Student: The target is the addiction module antidote protein, HigA family, from Pseudomonadota.

Target sequence: MATVAHHPGEVLAQQLEAVGVSPTELARQLDVPANRITQIVKGKRGITGDSALRLAHWFGNEPHFWMDLQARYDLNLAEAESGQAIRALPTGPSARRHKTNKHVQGA

Starting binder: QFSASAVREFMGPRNFRTMSREELEQLLRESREMLRRMRADPRSDEIDIQIMRNYIRLMIRQLRRLAAQ

Predicted complex (target, then binder):
């Protein structure tokens, strides 16, 4: 519970702070409404593909970086909300199905 | 100290623009060492590695701006 899923906006906020750019100024440079960026930074809005493309262009990194942050957050949030109940559900067949009856070939 | 999710804590509240060149070069050395340790540890999350790489890129960008002044 206290192990917090890192909202992608937290990473964005930290890296903007590192370069001295406010969320409002970033929104202006990205040609989006200011609340799109401020809400992402506050953790109230997720990163969409359009936002990921704009952020990647500005930061000079890959759009998948921003989408991967969002995907990790979504999984962490779902884990916090439903993980215990999910672990009580049945699992499918074992992926580690190995032939336990090993035979030795005479050499 | 750092844990597997320590990148957020490592970055902390910093502003590269208020750091001297010497301070920023020291931070860059520390950041590269952290990245090396993360890559050597099979438990490191690839997303965290990418966060650290981007942080280092921003540091290098600021160092280039300082060198151009």
């Amino acid at each position: 519970m206290a192990t917090v899923a890192h909202h992608p906006g937290e990473v964005l906020a930290q890296q903007l702070e590192a370069v001295g750019v406010s969320p409002t100024e970033l929104a202006r440079q990205l040609d989006v409404p200011a609340n799109r960026i401020t809400q992402i930074v506050k953790g109230k809005r997720g990163i969409t593909g359009d936002s990921a493309l704009r952020l990647a262009h500005w930061f000079g990194n890959e759009p998948h970086f921003w989408m991967d942050l969002q995907a990790r957050y979504d999984l962490n949030l779902a884990e916090a909300e439903s993980g215990q109940a999910i672990r009580a559900l049945p699992t499918g067949p074992s992926a580690r199905r190995h032939k336990t009856n090993k035979h030795v070939q005479g050499a | 100290q750092f844990s597997a999710s320590a990148v957020r804590e490592f970055m902390g509240p910093r502003n590269f623009r208020t750091m001297s060149r010497e301070e920023l070069e020291q931070l860059l050395r520390e950041s590269r060492e952290m990245l090396r340790r993360m890559r050597a540890d099979p438990r490191s999350d690839e997303i965290d590695i990418q966060i650290m790489r981007n942080y280092i890129r921003l540091m290098i960008r600021q160092l280039r701006r300082l060198a151009a002044q």

All structures and binding effects discussed here are computed, not measured.

The first step makes R14K and N54Q in the binder. What happens?

Tutor: The variant scores about level with the starting design, which stays as the current lead. Loop position 14 hydrogen-bonds to target Ala18 backbone to backbone, which lysine does as readily as arginine. In helix 3, Asn54 rests against target Asn61; the longer Gln54 hydrogen-bonds to it and also reaches target Gln15 and Phe65. Losses elsewhere, including binder Asp48's salt bridge to target Arg72, may offset those gains.

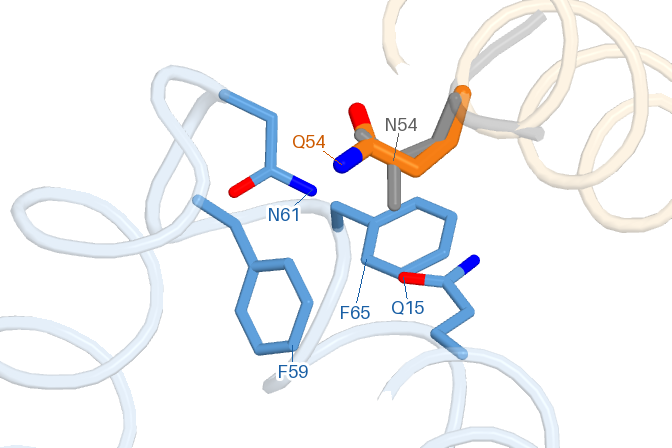
N54Q beside target Gln15, Phe59, Asn61 and Phe65, with the old side chain gray, the new one orange and target residues blue. In every panel, a dashed line is a polar contact in that particular model; the discussion ignores those that don't recur across predictions.

Student: What about D45Y with I47M?

Tutor: They are predicted to impair binding. Loop residue Asp45 forms a salt bridge with target Arg72, whereas the uncharged tyrosine finds no lasting partner. In helix 3, Met47 meets target Asp68, Leu69 and Arg72 just as isoleucine does. The lost charge pair or methionine's greater flexibility could be responsible.

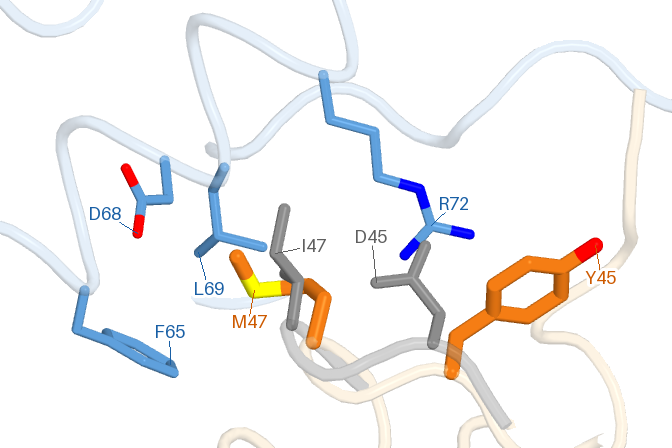
I47M and D45Y near target Asp68, Leu69 and Arg72.

Student: And D48Q, Q50M and L58K, all in helix 3?

Tutor: That variant scores far below the lead, with no reliable placement on the target. In the lead, Asp48 pairs with target Arg72, Gln50 lies against target Phe65, and Leu58 nestles among target Gln15, Val19 and Phe59. Removing one charge from a salt bridge and putting another into a largely nonpolar site could both be costly.

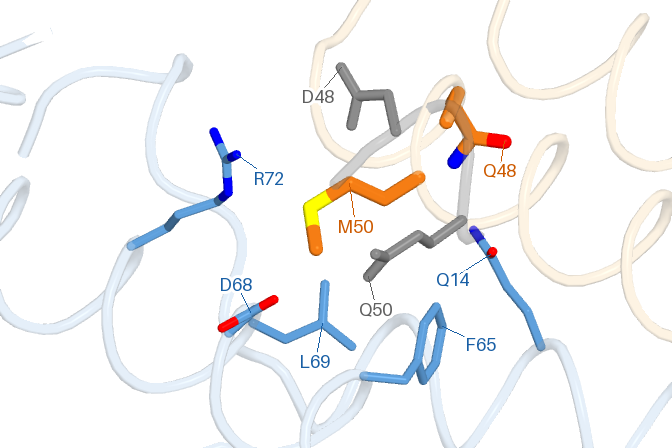
Q50M and D48Q with target Phe65, Asp68, Leu69 and Arg72.

Student: How do F16L and I51F fare?

Tutor: They underperform badly in silico, and the binding arrangement becomes uncertain. The lead's Phe16, in the loop, touches target Ala18 and shares a backbone hydrogen bond with it. Its Ile51, in helix 3, fits against target Val11, Phe65 and Leu69. A rigid ring may be too bulky there, though the loop replacement could also contribute.

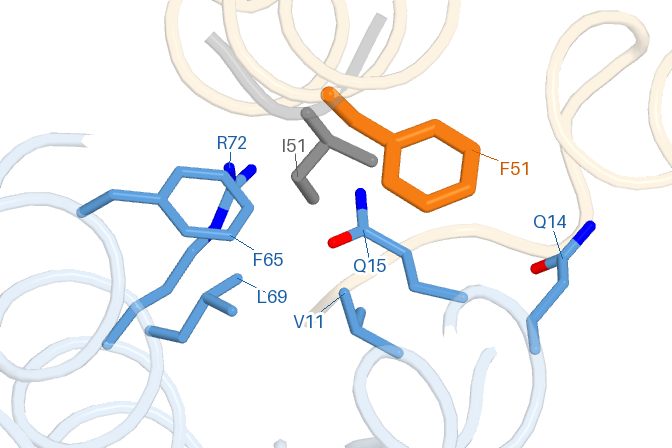
I51F among target Val11, Phe65 and Leu69.

Student: What comes of D48T and L58R?

Tutor: The pair is predicted to impair binding severely, leaving no trustworthy model of the complex. As in the third step, the binder gives up the acid facing target Arg72 and brings a positive charge toward target Val19 and Phe59. Both variants change both positions, so neither reveals which matters more.

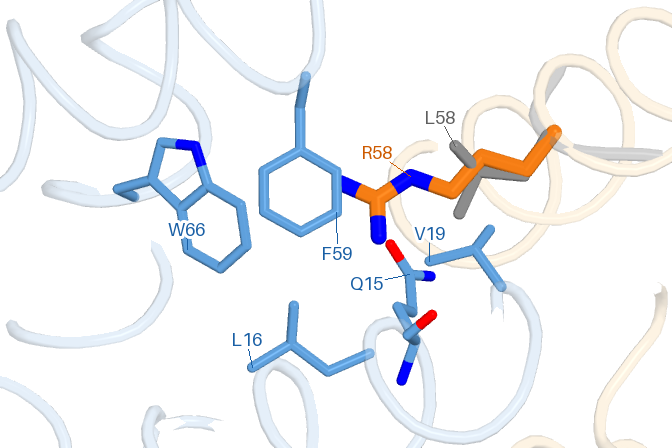
L58R, laid onto the earlier design's pose, near target Gln15, Val19 and Phe59.

Student: Take R17K with I47L.

Tutor: This design outperforms the lead in silico and takes its place, carrying both replacements forward. In the loop, Arg17 leans on target Val19, while lysine only grazes target Ala18, Val19 and Gly20. Leu47 keeps isoleucine's neighbours, target Asp68, Leu69 and Arg72. Its different branching may fit them better, but the contacts offer no clear explanation.

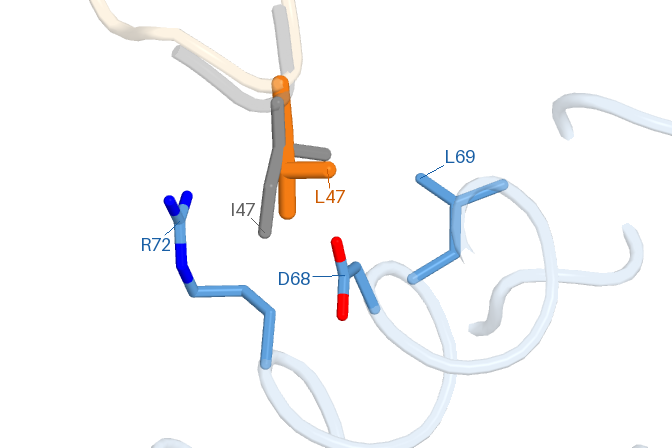
I47L against target Asp68, Leu69 and Arg72.

Student: What do R14L, D45P and L47F do?

Tutor: Together they score far below the current lead, and no dependable bound structure emerges. They alter the residue bonded to target Ala18's backbone, remove a salt bridge to target Arg72, and put a ring where leucine meets target Asp68 and Leu69. Crowding at binder position 47 is plausible, but untested on its own.

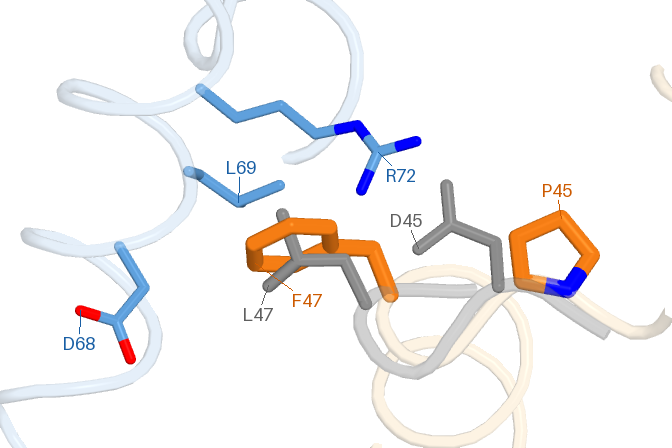
L47F and D45P near target Asp68, Leu69 and Arg72.

Student: Suppose two tyrosines go in, F16Y and L58Y.

Tutor: The result underperforms the lead in silico. Tyr16 preserves phenylalanine's contacts with target Ala18. Tyr58 keeps leucine's neighbours and adds hydrogen bonds to target Gln15 and Asn61, but binder Ile51 loses touch with target Leu69 and Gln15. The larger ring may shift helix 3, so the new bonds could come at the expense of fit.

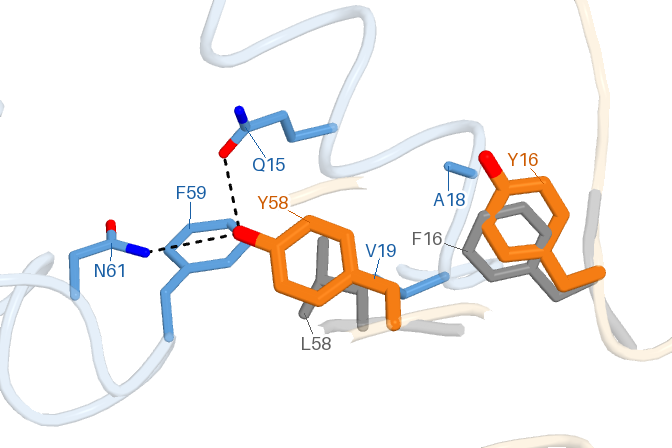
L58Y and F16Y with target Gln15, Ala18, Val19, Phe59 and Asn61.

Student: How about R8P and Y55L?

Tutor: Those are predicted to impair binding. Arg8, in helix 1, forms a salt bridge with target Glu10 and both touches and hydrogen-bonds to target Gln14. Proline, which also tends to distort helices, only brushes Gln14. In helix 3, Tyr55 skims target Gln15 and Ala18, while leucine settles against Gln14. Binder Met11 loses that same residue, so a weaker hold by helix 1 is a reasonable inference.

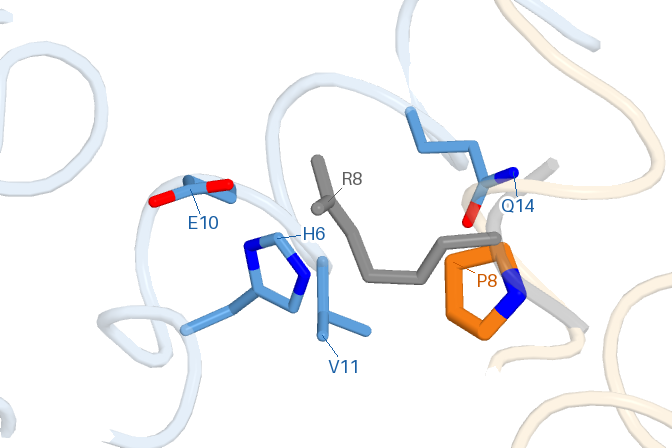
R8P near target His6, Glu10, Val11 and Gln14.

Student: What is the effect of Q1E, S3H and F16I?

Tutor: The variant scores far below the lead. At the binder's tip, Glu1 and His3 make only glancing contact with target Thr3, little different from before. Ile16 retains the contacts with target Ala18, but binder Arg14 loses its backbone bond there, and helix 1 loses contacts with target Gln14. Perhaps a beta-branched side chain reshapes the loop, though it is not tested alone.

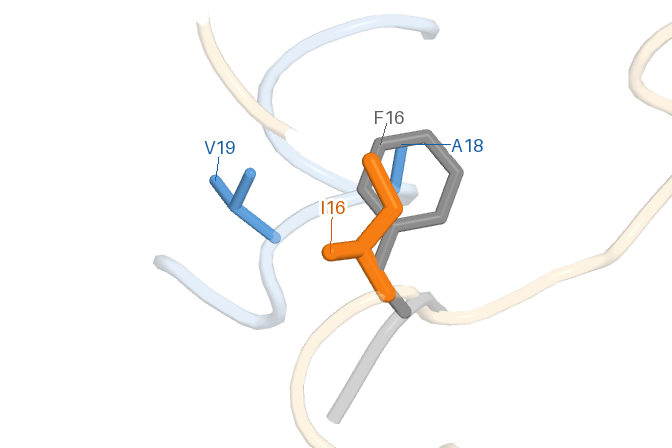
F16I beside target Ala18 and Val19.

Student: And A4R, R8I and I51Y together?

Tutor: They are predicted to impair binding greatly. In helix 1, Arg4 touches target His6 more fully than alanine does. Ile8 also meets His6, but gives up arginine's links to target Glu10 and Gln14. Tyr51 hydrogen-bonds to Gln14 yet loses target Leu69, and binder Asn54 loses its bonds to target Gln15 and Asn61. As in the fourth step, a ring at position 51 may fit poorly.

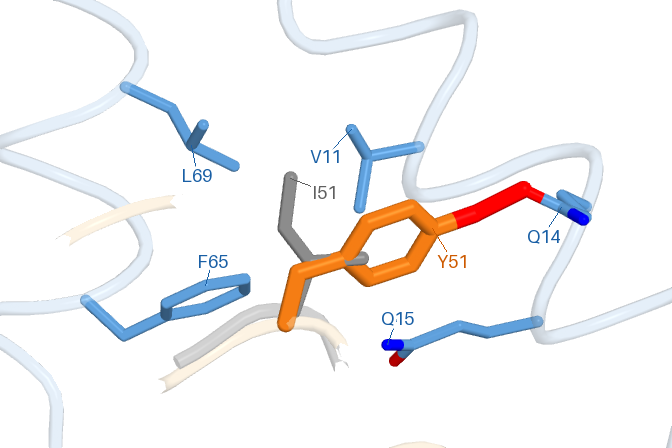
I51Y among target Val11, Gln14, Gln15, Phe65 and Leu69.

Student: Where does R8E with F16L land?

Tutor: It scores far below the lead. Glu8 still touches and hydrogen-bonds to target Gln14, but it places a negative charge beside target Glu10, probably turning attraction into repulsion. Leu16 keeps the contacts with target Ala18, although a smaller residue might support the loop less well.

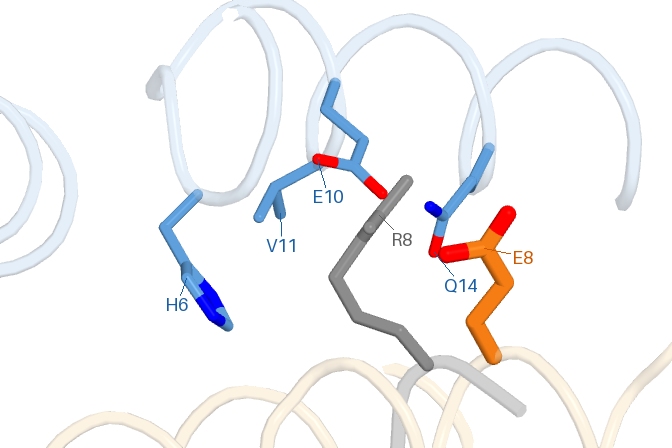
R8E near target His6, Glu10 and Gln14.

Student: What happens with D45P and N54Q?

Tutor: They are predicted to improve binding, and both pass into the new lead. Pro45 stays only loosely near target Arg72, so aspartate's salt bridge appears dispensable. Gln54 trades asparagine's hydrogen bonds to target Gln15 and Asn61 for close contact with both, and with target Phe65. Proline may stiffen the loop before helix 3, and glutamine suits helices better than asparagine. Both also appear in earlier steps that bring no gain, so context seems to matter.

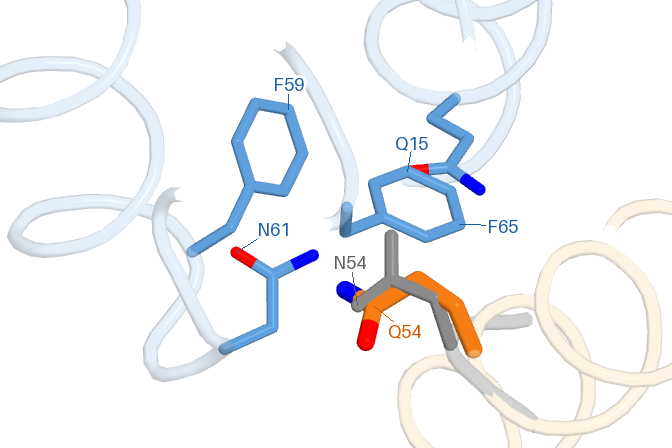
N54Q with target Gln15, Phe59, Asn61 and Phe65.

Student: What about A4L and R14K?

Tutor: That combination underperforms the current lead in silico. Leu4 reaches target His6 and Val11, where alanine has no stable contact, and Lys14 keeps the backbone bond to target Ala18. However, binder Arg8 loses hydrogen bonds to target His6 and Gln14, and binder Met11 parts from Gln14. Leucine may be nudging its helix 1 neighbours out of place.

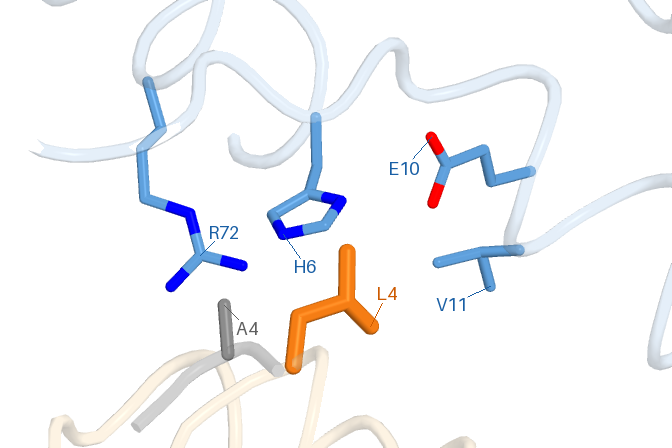
A4L near target His6, Glu10 and Val11.

Student: And A4L with R8F and M34F?

Tutor: This design scores above the lead and succeeds it with all three replacements. Leu4 now lies against target His6. Phe8 gives up arginine's salt bridge and hydrogen bonds but spreads across target His6, Glu10, Val11 and Gln14, while binder Ser5 gains a hydrogen bond to His6. Position 34, in helix 2, makes no sustained target contact before or after, so any effect is probably indirect. Leucine may suit a neighbouring ring better than an arginine, though no single replacement can be credited.

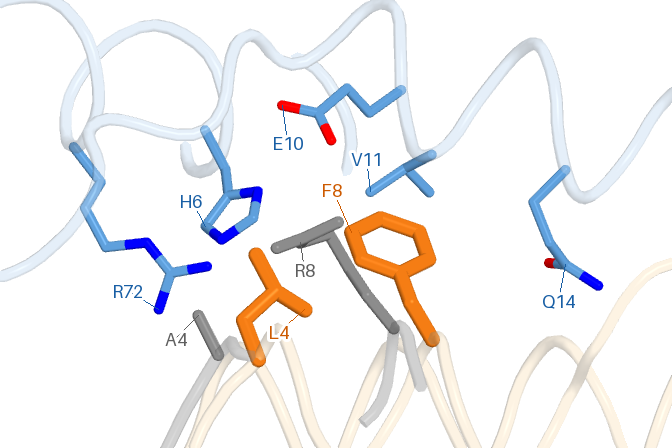
R8F and A4L with target His6, Glu10, Val11 and Gln14.

Student: How do R14K and R39K compare?

Tutor: They leave predicted binding essentially unchanged, and the lead stays. Both conserve positive charge. Lys14 makes the same backbone bond to target Ala18, and position 39 in helix 2 does not engage the target with either side chain.

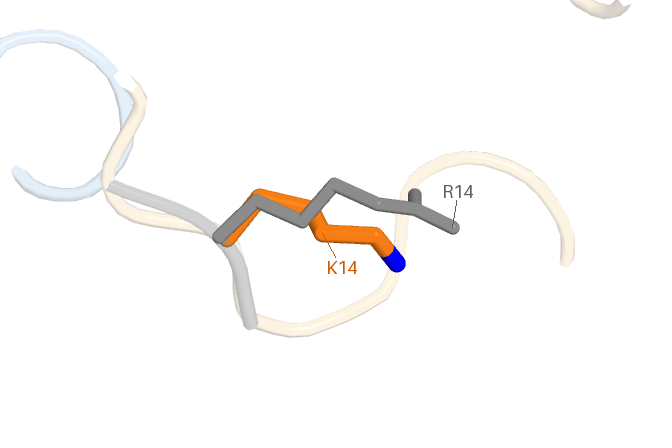
R14K, with no target residue close enough to be drawn.

Student: What of R14K, N15E and Y55L?

Tutor: The variant underperforms heavily in silico and cannot be placed on the target with confidence. In the lead, loop residue Asn15 lightly touches target Glu17 through Gly20, and Tyr55 rests on target Gln14. Since R14K looks harmless in the previous step, suspicion falls on the other two. Glu15 could be repelled by target Glu17, and Leu55 offers less surface than tyrosine.

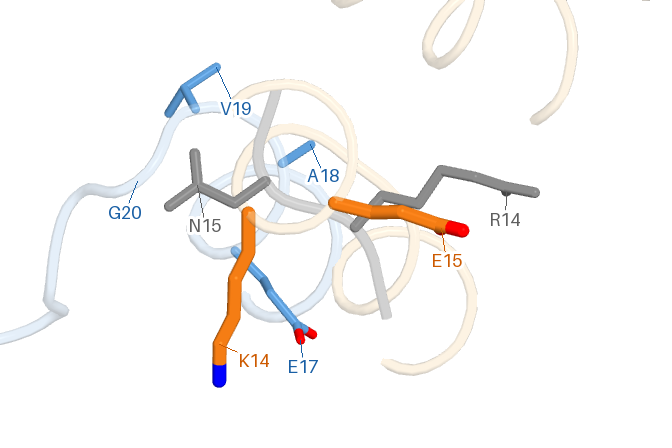
N15E and R14K, laid onto the earlier design's pose, near target Glu17, Ala18, Val19 and Gly20.

Student: Which design is best overall?

Tutor: The lead from step fifteen, carrying A4L, R8F, R17K, M34F, D45P, I47L and N54Q. It scores far above the starting design, and its interface is predicted with confidence.

Final binder: QFSLSAVFEFMGPRNFKTMSREELEQLLRESREFLRRMRADPRSPELDIQIMRQYIRLMIRQLRRLAAQ

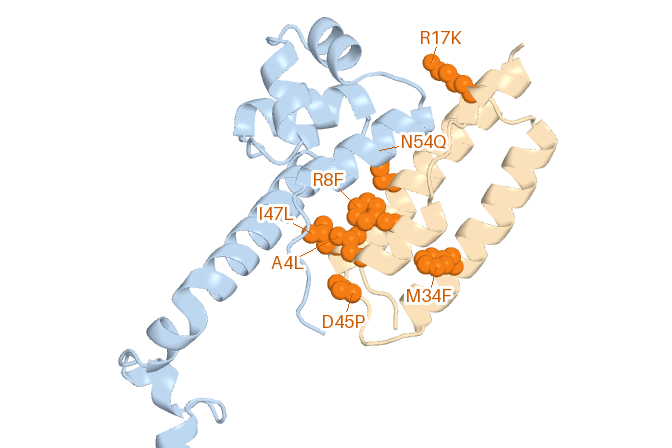
The final complex, with the target pale blue, the binder pale orange and side chains that differ from the start as orange spheres.

Student: So what does this target want from a binder?

Tutor: The predictions favor medium-sized aliphatic side chains along binder helix 3: Leu47 against target Asp68, Leu69 and Arg72, Ile51 against target Val11, Phe65 and Leu69, and Leu58 against target Gln15, Val19 and Phe59. Around them, binder Asp48 supplies an acid for target Arg72, Gln50 and Gln54 meet target Phe65 and Asn61, Tyr55 covers target Gln14, and Arg61 hydrogen-bonds to the backbone of target Phe59.

In helix 1, they favor Leu4 together with Phe8, covering the target's surface from His6 to Gln14. The binder's loop holds target Ala18 through backbone bonds from positions 14 and 16, with arginine or lysine at 14 and phenylalanine preferred at 16, while Lys17 meets target Val19. Proline can replace the acid at binder position 45.

They disfavor rings at binder positions 47, 51 and 58, a positive charge at 58 combined with loss of Asp48, proline at 8, and acids facing target Glu10 or Glu17. Because every step combines replacements, these preferences remain inferences.